Designing a nanobody against an ATP-cone protein

The target is an ATP-cone domain-containing protein from Culicoidibacter larvae, possibly just one domain of it.

Target sequence: MSLTVYYHEVIKRDGLRERFDVIKIVNAIQKAAWATGTELDYEVVQQKITAPIERAVTERAMQVEEIQDMVEVALMQEYPKVAKAYILYRDTRNRERAKREAAREQNR

Starting nanobody: QVQLVETGGGLVQPGGSLRLSCTASGFDFRFLSMTWYRQAPGKQRELVAVIYTSGSSTNYTDSVRGRFTISRDNTKNMVYLQMNSLKPEDTAVYYCNVGSSGSWGQGTQVTVSS

Predicted starting complex, target first:
């Protein structure tokens, strides 16, 4: 049996495609965990959070927002305080992005 | 900031052994599966072995199964590939990687020749 595992690209909010990068997901989870003083169990994170997402990305191209929703759902089940911090960071970044896009459209 | 450094390659006769090492930095190694790939001249890069986060689960491409063993030391941020019963067709540059990260090291050359 050949070991051929290909992850589909991720569809960004602007419609552009980029390579799926699991390190970005882990870094975001760790940032939220650090902010809450939570010690993560790396096998729980792998088995309950990142592995299901990696599996999903091997099946189809996914939107960034779909991946983020999966992270949030899994964090709510395993680390609720971390999930809250993660959601707040995501909301802040989304609002900042919306402001930048509005400014660019006004300047065109 | 993600860095992967492969070492341990060399020239060896058929039937010989080599142990490759990979040092990873710039990310928390413990949360991620690690892989070895290889690329022979004129061929596409192929996946050789994968080791999951705990080190208890591994998988191999068919051509190396039973001859190569992947392992990891999470305390040292190291991944290893023990290569036994080497064959000329194992000649390639070997790379370690983190799944879909897109970051690659320089690789380490393994040459198996009689």
């Amino acid at each position: 049996m050949s070991l051929t595992v290909y992850y589909h690209e991720v569809i960004k909010r602007d419609g552009l495609r980029e390579r799926f990068d699991v390190i970005k997901i882990v870094n975001a989870i760790q940032k939220a965990a650090w902010a809450t003083g939570t010690e993560l169990d790396y096998e729980v994170v792998q088995q309950k959070i990142t592995a299901p997402i990696e599996r999903a990305v091997t099946e189809r191209a996914m939107q960034v927002e779909e991946i983020q929703d999966m992270v949030e759902v899994a964090l709510m089940q395993e680390y609720p305080k971390v999930a809250k911090a993660y959601i707040l960071y995501r909301d802040t970044r989304n609002r900042e992005r919306a402001k930048r896009e509005a400014a660019r459209e006004q300047n065109r | 900031q993600v860095q992967l450094v492969e070492t341990g390659g060399g020239l060896v006769q058929p039937g010989g052994s080599l142990r490759l090492s990979c040092t990873a930095s710039g990310f928390d190694f413990r949360f991620l599966s690690m892989t070895w790939y290889r690329q022979a001249p004129g061929k596409q890069r192929e996946l050789v072995a994968v080791i999951y986060t705990s080190g208890s689960s591994t998988n191999y491409t068919d051509s190396v199964r039973g001859r190569f063993t992947i392992s990891r030391d999470n305390t040292k941020n190291m991944v290893y590939l023990q290569m036994n019963s080497l064959k000329p067709e194992d000649t390639a540059v070997y790379y370690c990687n983190v799944g879909s990260s897109g970051s690659w090291g320089q690789g380490t050359q393994v040459t198996v020749s009689s």

The site includes the target's helical residues Val22, Ile23, Val26, Tyr42, Glu43 and Gln46, and nearby Arg19, Phe20 and Asp21. All structures and binding outcomes here are computed predictions, not measurements.

Numbering is sequential along each chain, not by an antibody scheme. Mutated residues belong to the binder and their contact partners to the target. Each design is built on, and compared with, the baseline: the best so far.

1. Q: Leu32 in CDR1 touches Val22, Ile23 and Val26; Ser100 in CDR3 touches Tyr7 and Phe20. Does L32I/S100L make a worse binder? A: Yes, predicted binding drops. No reliable pose emerges, so contacts cannot explain why.

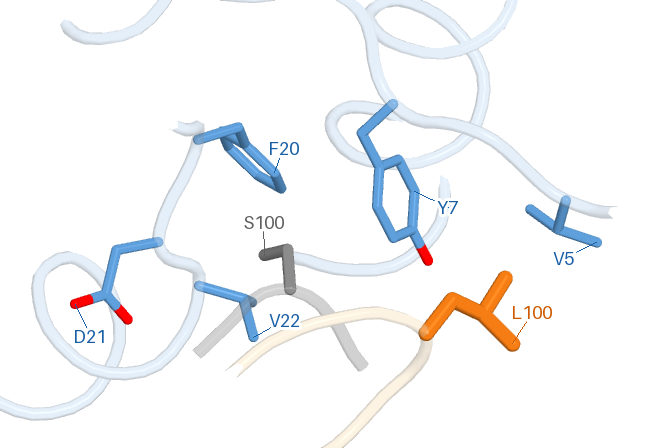
S100L overlaid on the baseline pose near Tyr7 and Phe20, with the old side chain gray, the new orange and target residues blue. The close-ups each come from a single predicted structure, whose polar contacts are dashed; a bond that most other predictions lack is treated as absent in the text.

2. Q: Tyr52 in CDR2 has no steady partner, while Ser100 touches Tyr7 and Phe20. Is Y52R/S100N predicted to strengthen or weaken binding? A: Strengthen it, making this the baseline. Arg52 reaches Gln46, and Asn100 hydrogen-bonds to Tyr7's backbone and, through its own backbone, to Arg19. The binder's Thr53 and Ser54 also bond to Glu43. These polar links probably help.

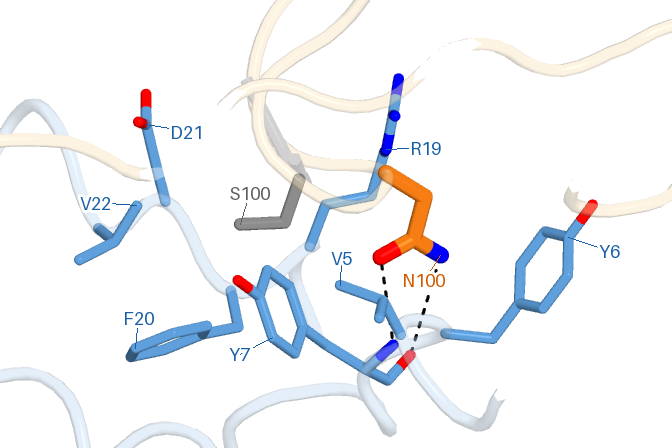
S100N near Tyr7, Arg19 and Phe20.

3. Q: In CDR1, Phe27 touches Ile23, and Phe31 nestles among Val26, Gln30, Leu40, Tyr42 and Val45. Does binding rise after F27V/F31I? A: No, it is predicted to fall sharply, with no dependable pose. Smaller, branched side chains may not replace the rings' packing.

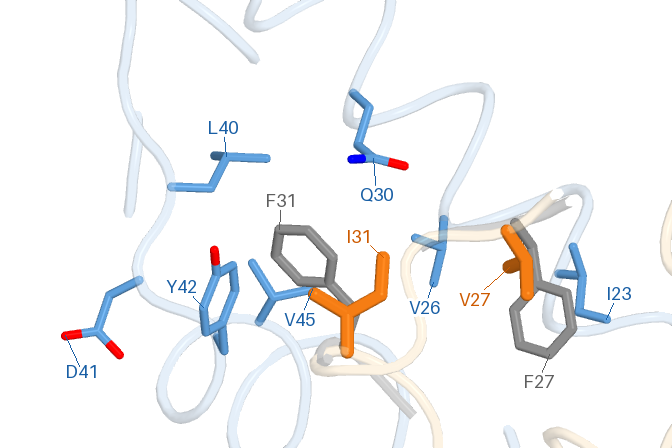
F27V/F31I overlaid on the baseline pose near Ile23, Val26 and Tyr42.

4. Q: Phe31 occupies that pocket; Ser101 in CDR3 touches Asp21 and bonds to the Phe20 and Val22 backbone. Does F31G/S101G push affinity up or down? A: Far down, the model predicts, and the pose is uncertain. Glycine offers neither a ring for packing nor a hydroxyl for bonding.

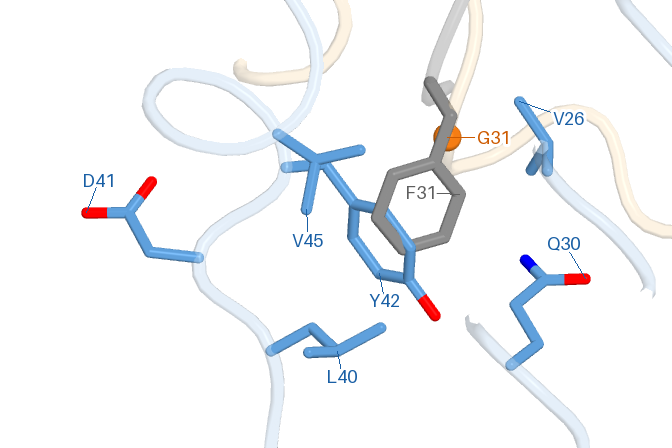
F31G near Val26, Leu40 and Tyr42.

5. Q: Leu32 now touches Val22 and Val26, while Gly99 in CDR3 grazes Val5 and Tyr7. Does L32F/G99R render the binder less effective? A: No, it is predicted to be far more effective and becomes the baseline. Phe32 spans Val22, Ile23 and Val26, whereas Arg99 only brushes Val22 and Glu54. The pose shifts, and the binder's Asn100 leaves Tyr7 to touch Phe20, bond to Glu54 and pair backbones with Val22. Fuller hydrophobic coverage and the reseated loop may both contribute.

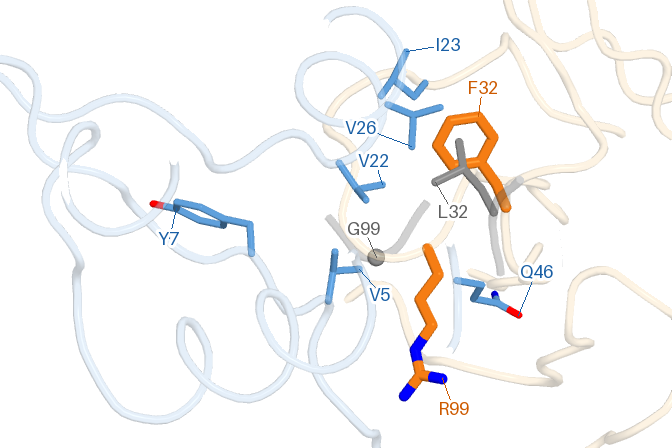
L32F/G99R near Val22, Ile23 and Val26.

6. Q: Phe31 sits between Val26 and Tyr42, and Ser33 in CDR1 hydrogen-bonds to Gln46. Would F31I/S33P leave binding unaffected? A: No, predicted binding drops steeply, without a trustworthy pose. Beyond the lost ring, proline cannot donate a hydrogen bond and may distort the loop.

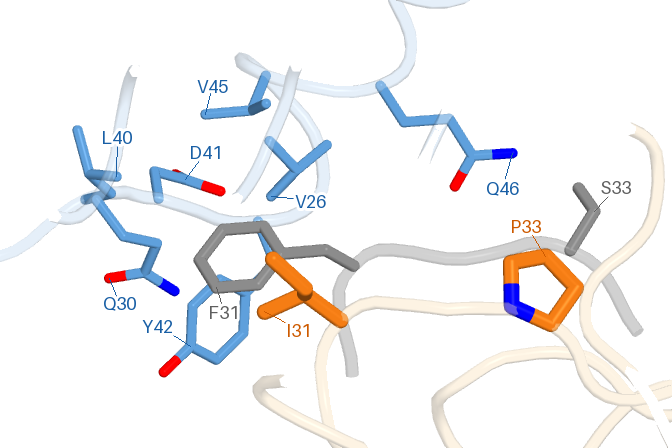
F31I/S33P near Val26, Tyr42 and Gln46.

7. Q: Phe31 holds its pocket, and Ser54 in CDR2 bonds to Glu43. Is F31G/S54Y worse than the baseline? A: Yes, far worse in the prediction, with no convincing pose. The emptied pocket is a likely cause, though tyrosine could also crowd Glu43.

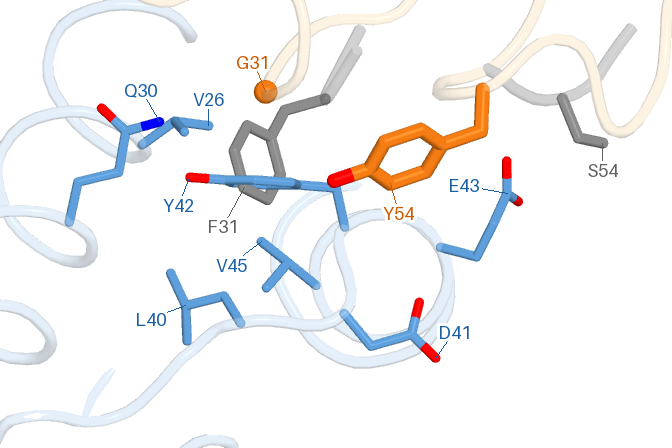
F31G/S54Y near Val26, Tyr42 and Glu43.

8. Q: Arg30 in CDR1 rests on Tyr42; Ser101 now bonds to Asp21 and touches Ile23. Should R30I/S101N strengthen or weaken binding? A: It is predicted to weaken it greatly. Ile30 still meets Tyr42, but Asn101 only skims Arg19 and Ile23, and the binder's Asn100 loses its backbone bond to Val22. The larger residue may unseat CDR3.

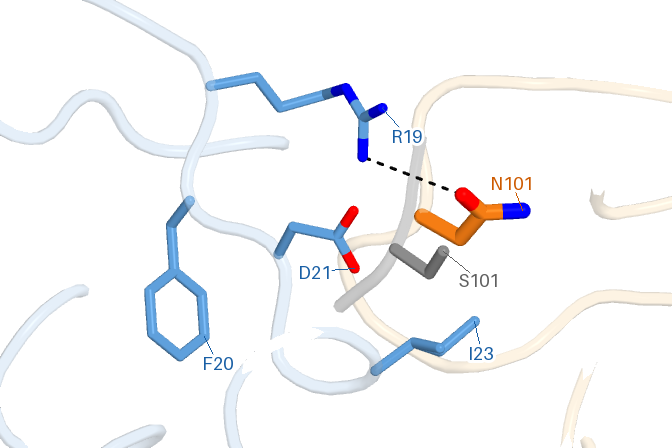
S101N near Arg19, Asp21 and Ile23.

9. Q: Phe31 packs against Val26 and Tyr42, while Arg52 grazes Glu43, Gln46 and Gln47. Does binding rise with F31V/R52Y? A: No, modelled binding falls heavily, and no clear pose forms. Valine probably underfills the pocket, and tyrosine removes a positive charge near Glu43.

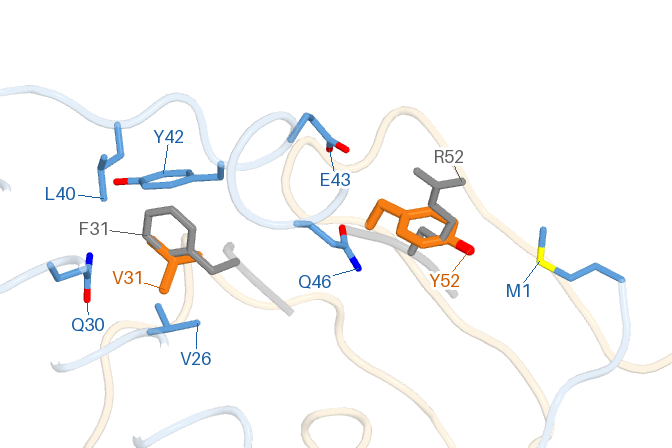
F31V/R52Y near Val26, Tyr42 and Glu43.

10. Q: Thr53 in CDR2 bonds to Glu43 and touches Gln46; Gly102 in CDR3 makes a backbone bond to Arg19. Does T53N/G102T move affinity up or down? A: Up, by prediction, giving a new baseline. Asn53 keeps only the Gln46 contact, but Thr102 packs against Arg19 and Asp21 and bonds to the latter. The binder's Asp28 gains a bond to Tyr42 as its Ser33 loses Gln46. Threonine's hydroxyl plausibly suits the acidic Asp21.

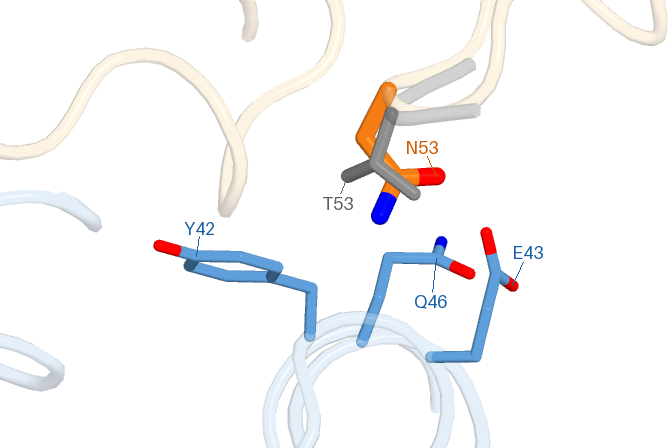
T53N near Tyr42, Glu43 and Gln46.

11. Q: Phe27 touches Ile23, and Thr102 contacts Arg19 and Asp21. Does F27L/T102K make the binder less effective? A: Yes, it is predicted to. Leu27 retains Ile23, but binder positions 101 and 102 both stop bonding to Asp21. Lys102 also lies near the target's Lys24, which may repel it.

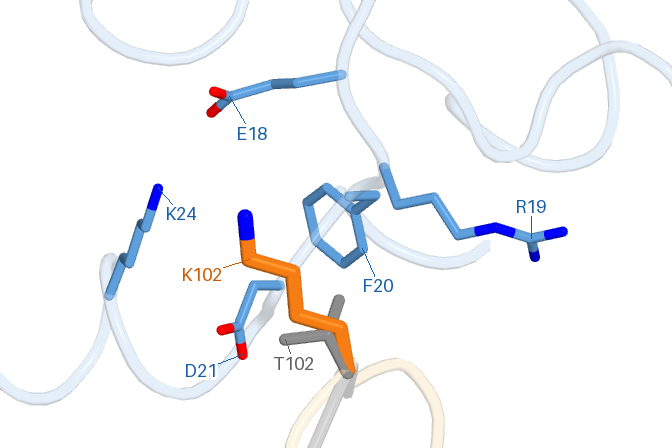
T102K near Arg19, Asp21 and Lys24.

12. Q: Phe31 fills its pocket, and Phe32 covers Val22, Ile23 and Val26. Is binding unchanged by F31T/F32L? A: No, a large drop is predicted, and the binder finds no settled pose. Losing both rings probably strips away too much hydrophobic contact.

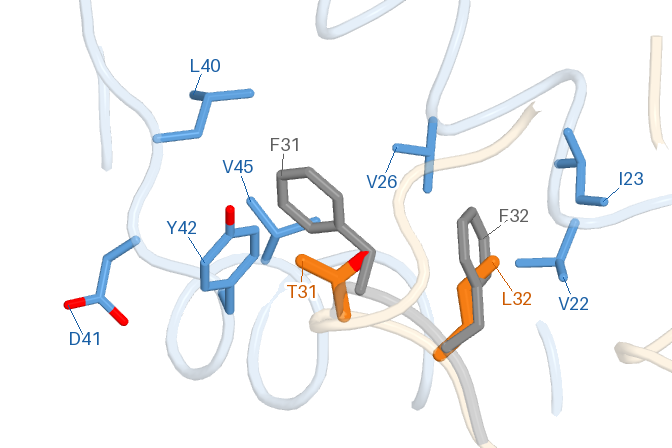
F31T/F32L overlaid on the baseline pose near Val22, Val26 and Tyr42.

13. Q: Arg30 and Phe31 both lean on Tyr42. Does R30G/F31I give a poorer binder? A: Yes, much poorer as modelled, with no reliable pose. Isoleucine is hydrophobic too, so the ring's size and flatness may be what counts.

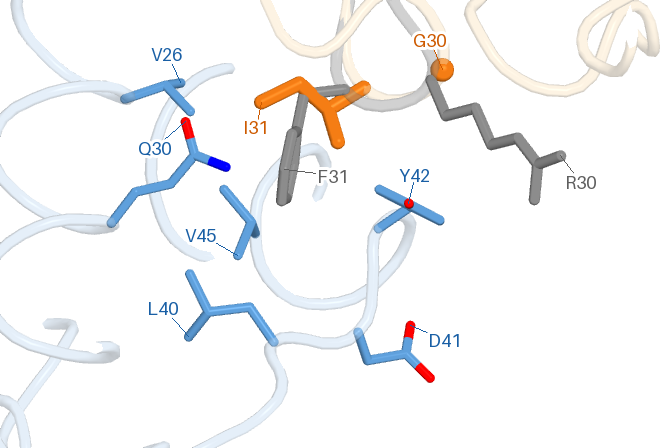
R30G/F31I overlaid on the baseline pose near Leu40 and Tyr42.

14. Q: Arg52 now forms a salt bridge with Glu43 and bonds to Gln46; Asn100 touches Phe20 and bonds to Val22 and Glu54. Will R52I/N100D strengthen or weaken binding? A: It is expected to weaken it severely, and the pose is unresolved. Isoleucine cannot form the salt bridge, and aspartate may repel Glu54.

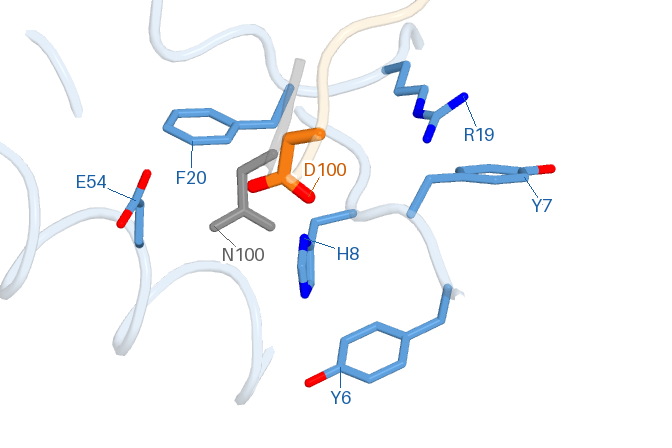
N100D near Phe20 and Glu54.

15. Q: Phe32 covers Val22, Ile23 and Val26, while Ser54 now just brushes Glu43. Does binding increase after F32H/S54D? A: No, predicted binding declines. His32 keeps the same partners but is more polar, and Asp54 puts negative charge beside Glu43. Either mismatch could be responsible.

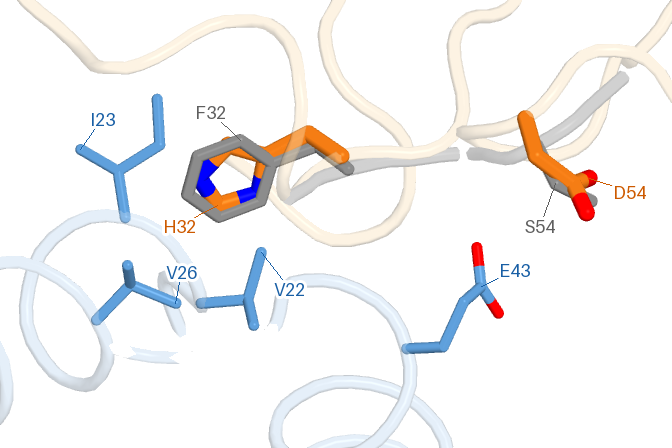
F32H/S54D near Val22, Val26 and Glu43.

16. Q: Arg99 grazes Val22 and Glu54; Ser101 bonds to Asp21 and touches Ile23. Does R99T/S101Y send affinity up or down? A: Well down, computationally. Thr99 has no steady partner, Tyr101 touches Asp21 and Ile23 without the hydrogen bond, and the binder's Asn100 leaves Phe20. Position 101 may need a small side chain, though losing arginine could matter too.

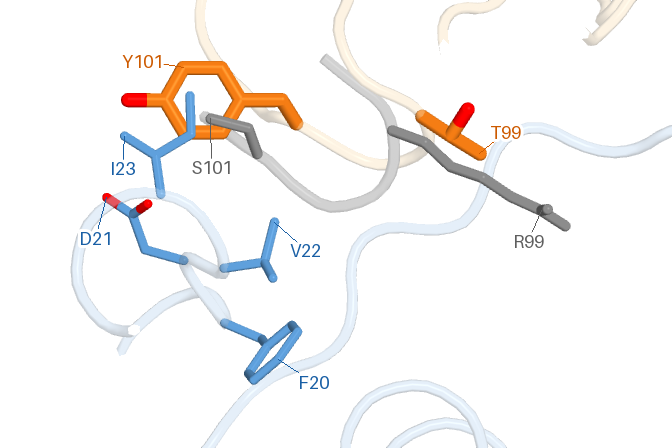
R99T/S101Y near Asp21, Val22 and Ile23.

17. Q: Arg52 engages Glu43 and Gln46, and Asn53 touches Gln46. Does R52Y/N53T reduce the binder's effectiveness? A: Yes, predicted binding weakens. Thr53 bonds to both Glu43 and Gln46, but Tyr52 merely skims Gln46, and the binder's Asp28 loses Tyr42. The new bonds apparently do not offset these losses, which include the salt bridge.

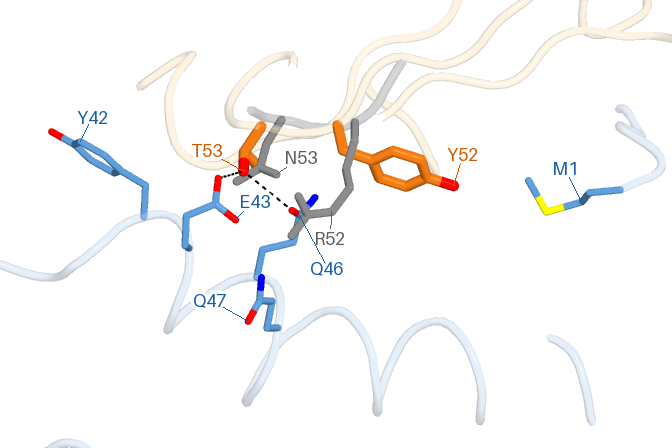
R52Y/N53T near Glu43 and Gln46.

18. Q: Phe32 spans Val22, Ile23 and Val26, and Val98 in CDR3 packs against Ile23. Would binding stay the same with F32I/V98T? A: No, it is predicted to drop substantially. Ile32 reaches only Ile23, Thr98 hardly touches it, and the binder's Asn100 loses its Val22 bond. Poorer coverage of the hydrophobic patch is the likely cause.

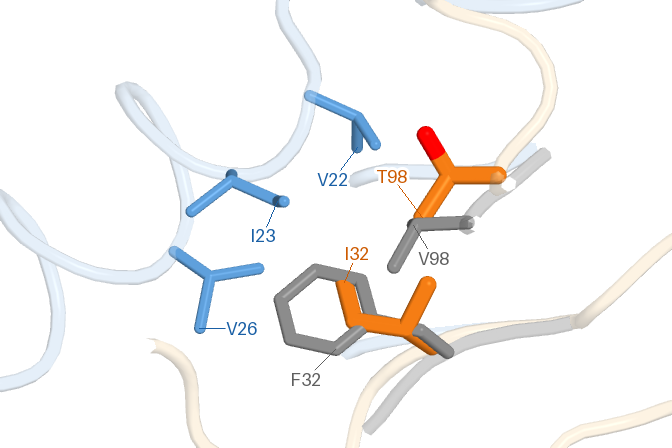
F32I/V98T near Val22, Ile23 and Val26.

19. Q: Phe31 and Phe32 flank Val26, one reaching to Leu40 and the other to Ile23. Is F31V/F32L a worse binder than the baseline? A: Yes, by a wide predicted margin. Val31 keeps Val26, Tyr42 and Val45 but misses Gln30 and Leu40, while Leu32 loses Ile23. Both seem too small to cover the surface.

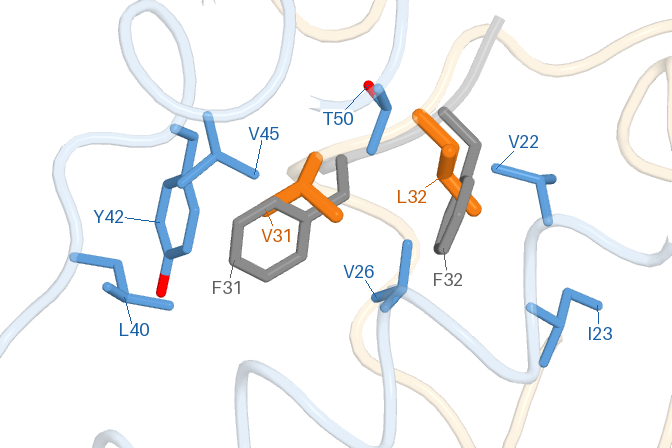
F31V/F32L near Ile23, Val26 and Leu40.

Design 10 is the best overall, carrying L32F/Y52R/T53N/G99R/S100N/G102T. It is predicted to bind far better than the start, with a confidently modelled interface.

Final sequence: QVQLVETGGGLVQPGGSLRLSCTASGFDFRFFSMTWYRQAPGKQRELVAVIRNSGSSTNYTDSVRGRFTISRDNTKNMVYLQMNSLKPEDTAVYYCNVRNSTSWGQGTQVTVSS

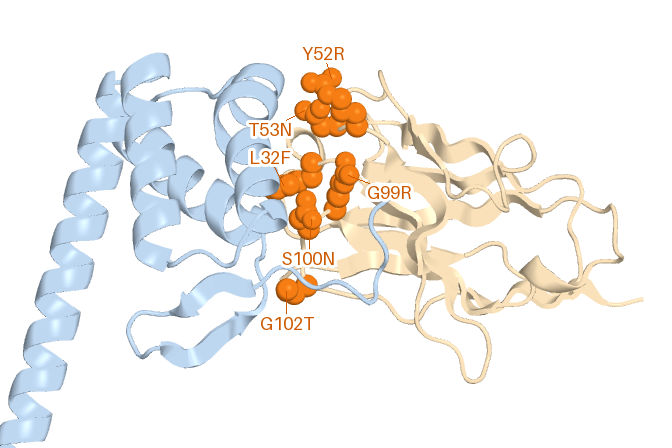
The final complex, with the target pale blue, the binder pale orange and side chains changed from the start as orange spheres.

Because mutations came in pairs, individual preferences are inferences. The predictions favor a hydrophobic center, with the binder's Phe31 among the target's Val26, Leu40, Tyr42 and Val45, its Phe32 across Val22, Ile23 and Val26, and its Phe27 and Val98 on Ile23. Around this they favor matched polar groups: arginine at binder position 52 for Glu43 and Gln46, neutral asparagine at 100 for Glu54, and small hydroxyl-bearing residues at 101 and 102 for Asp21. They disfavor shrinking either central ring, enlarging position 101, and placing like charges beside the target's Glu43, Glu54 or Lys24.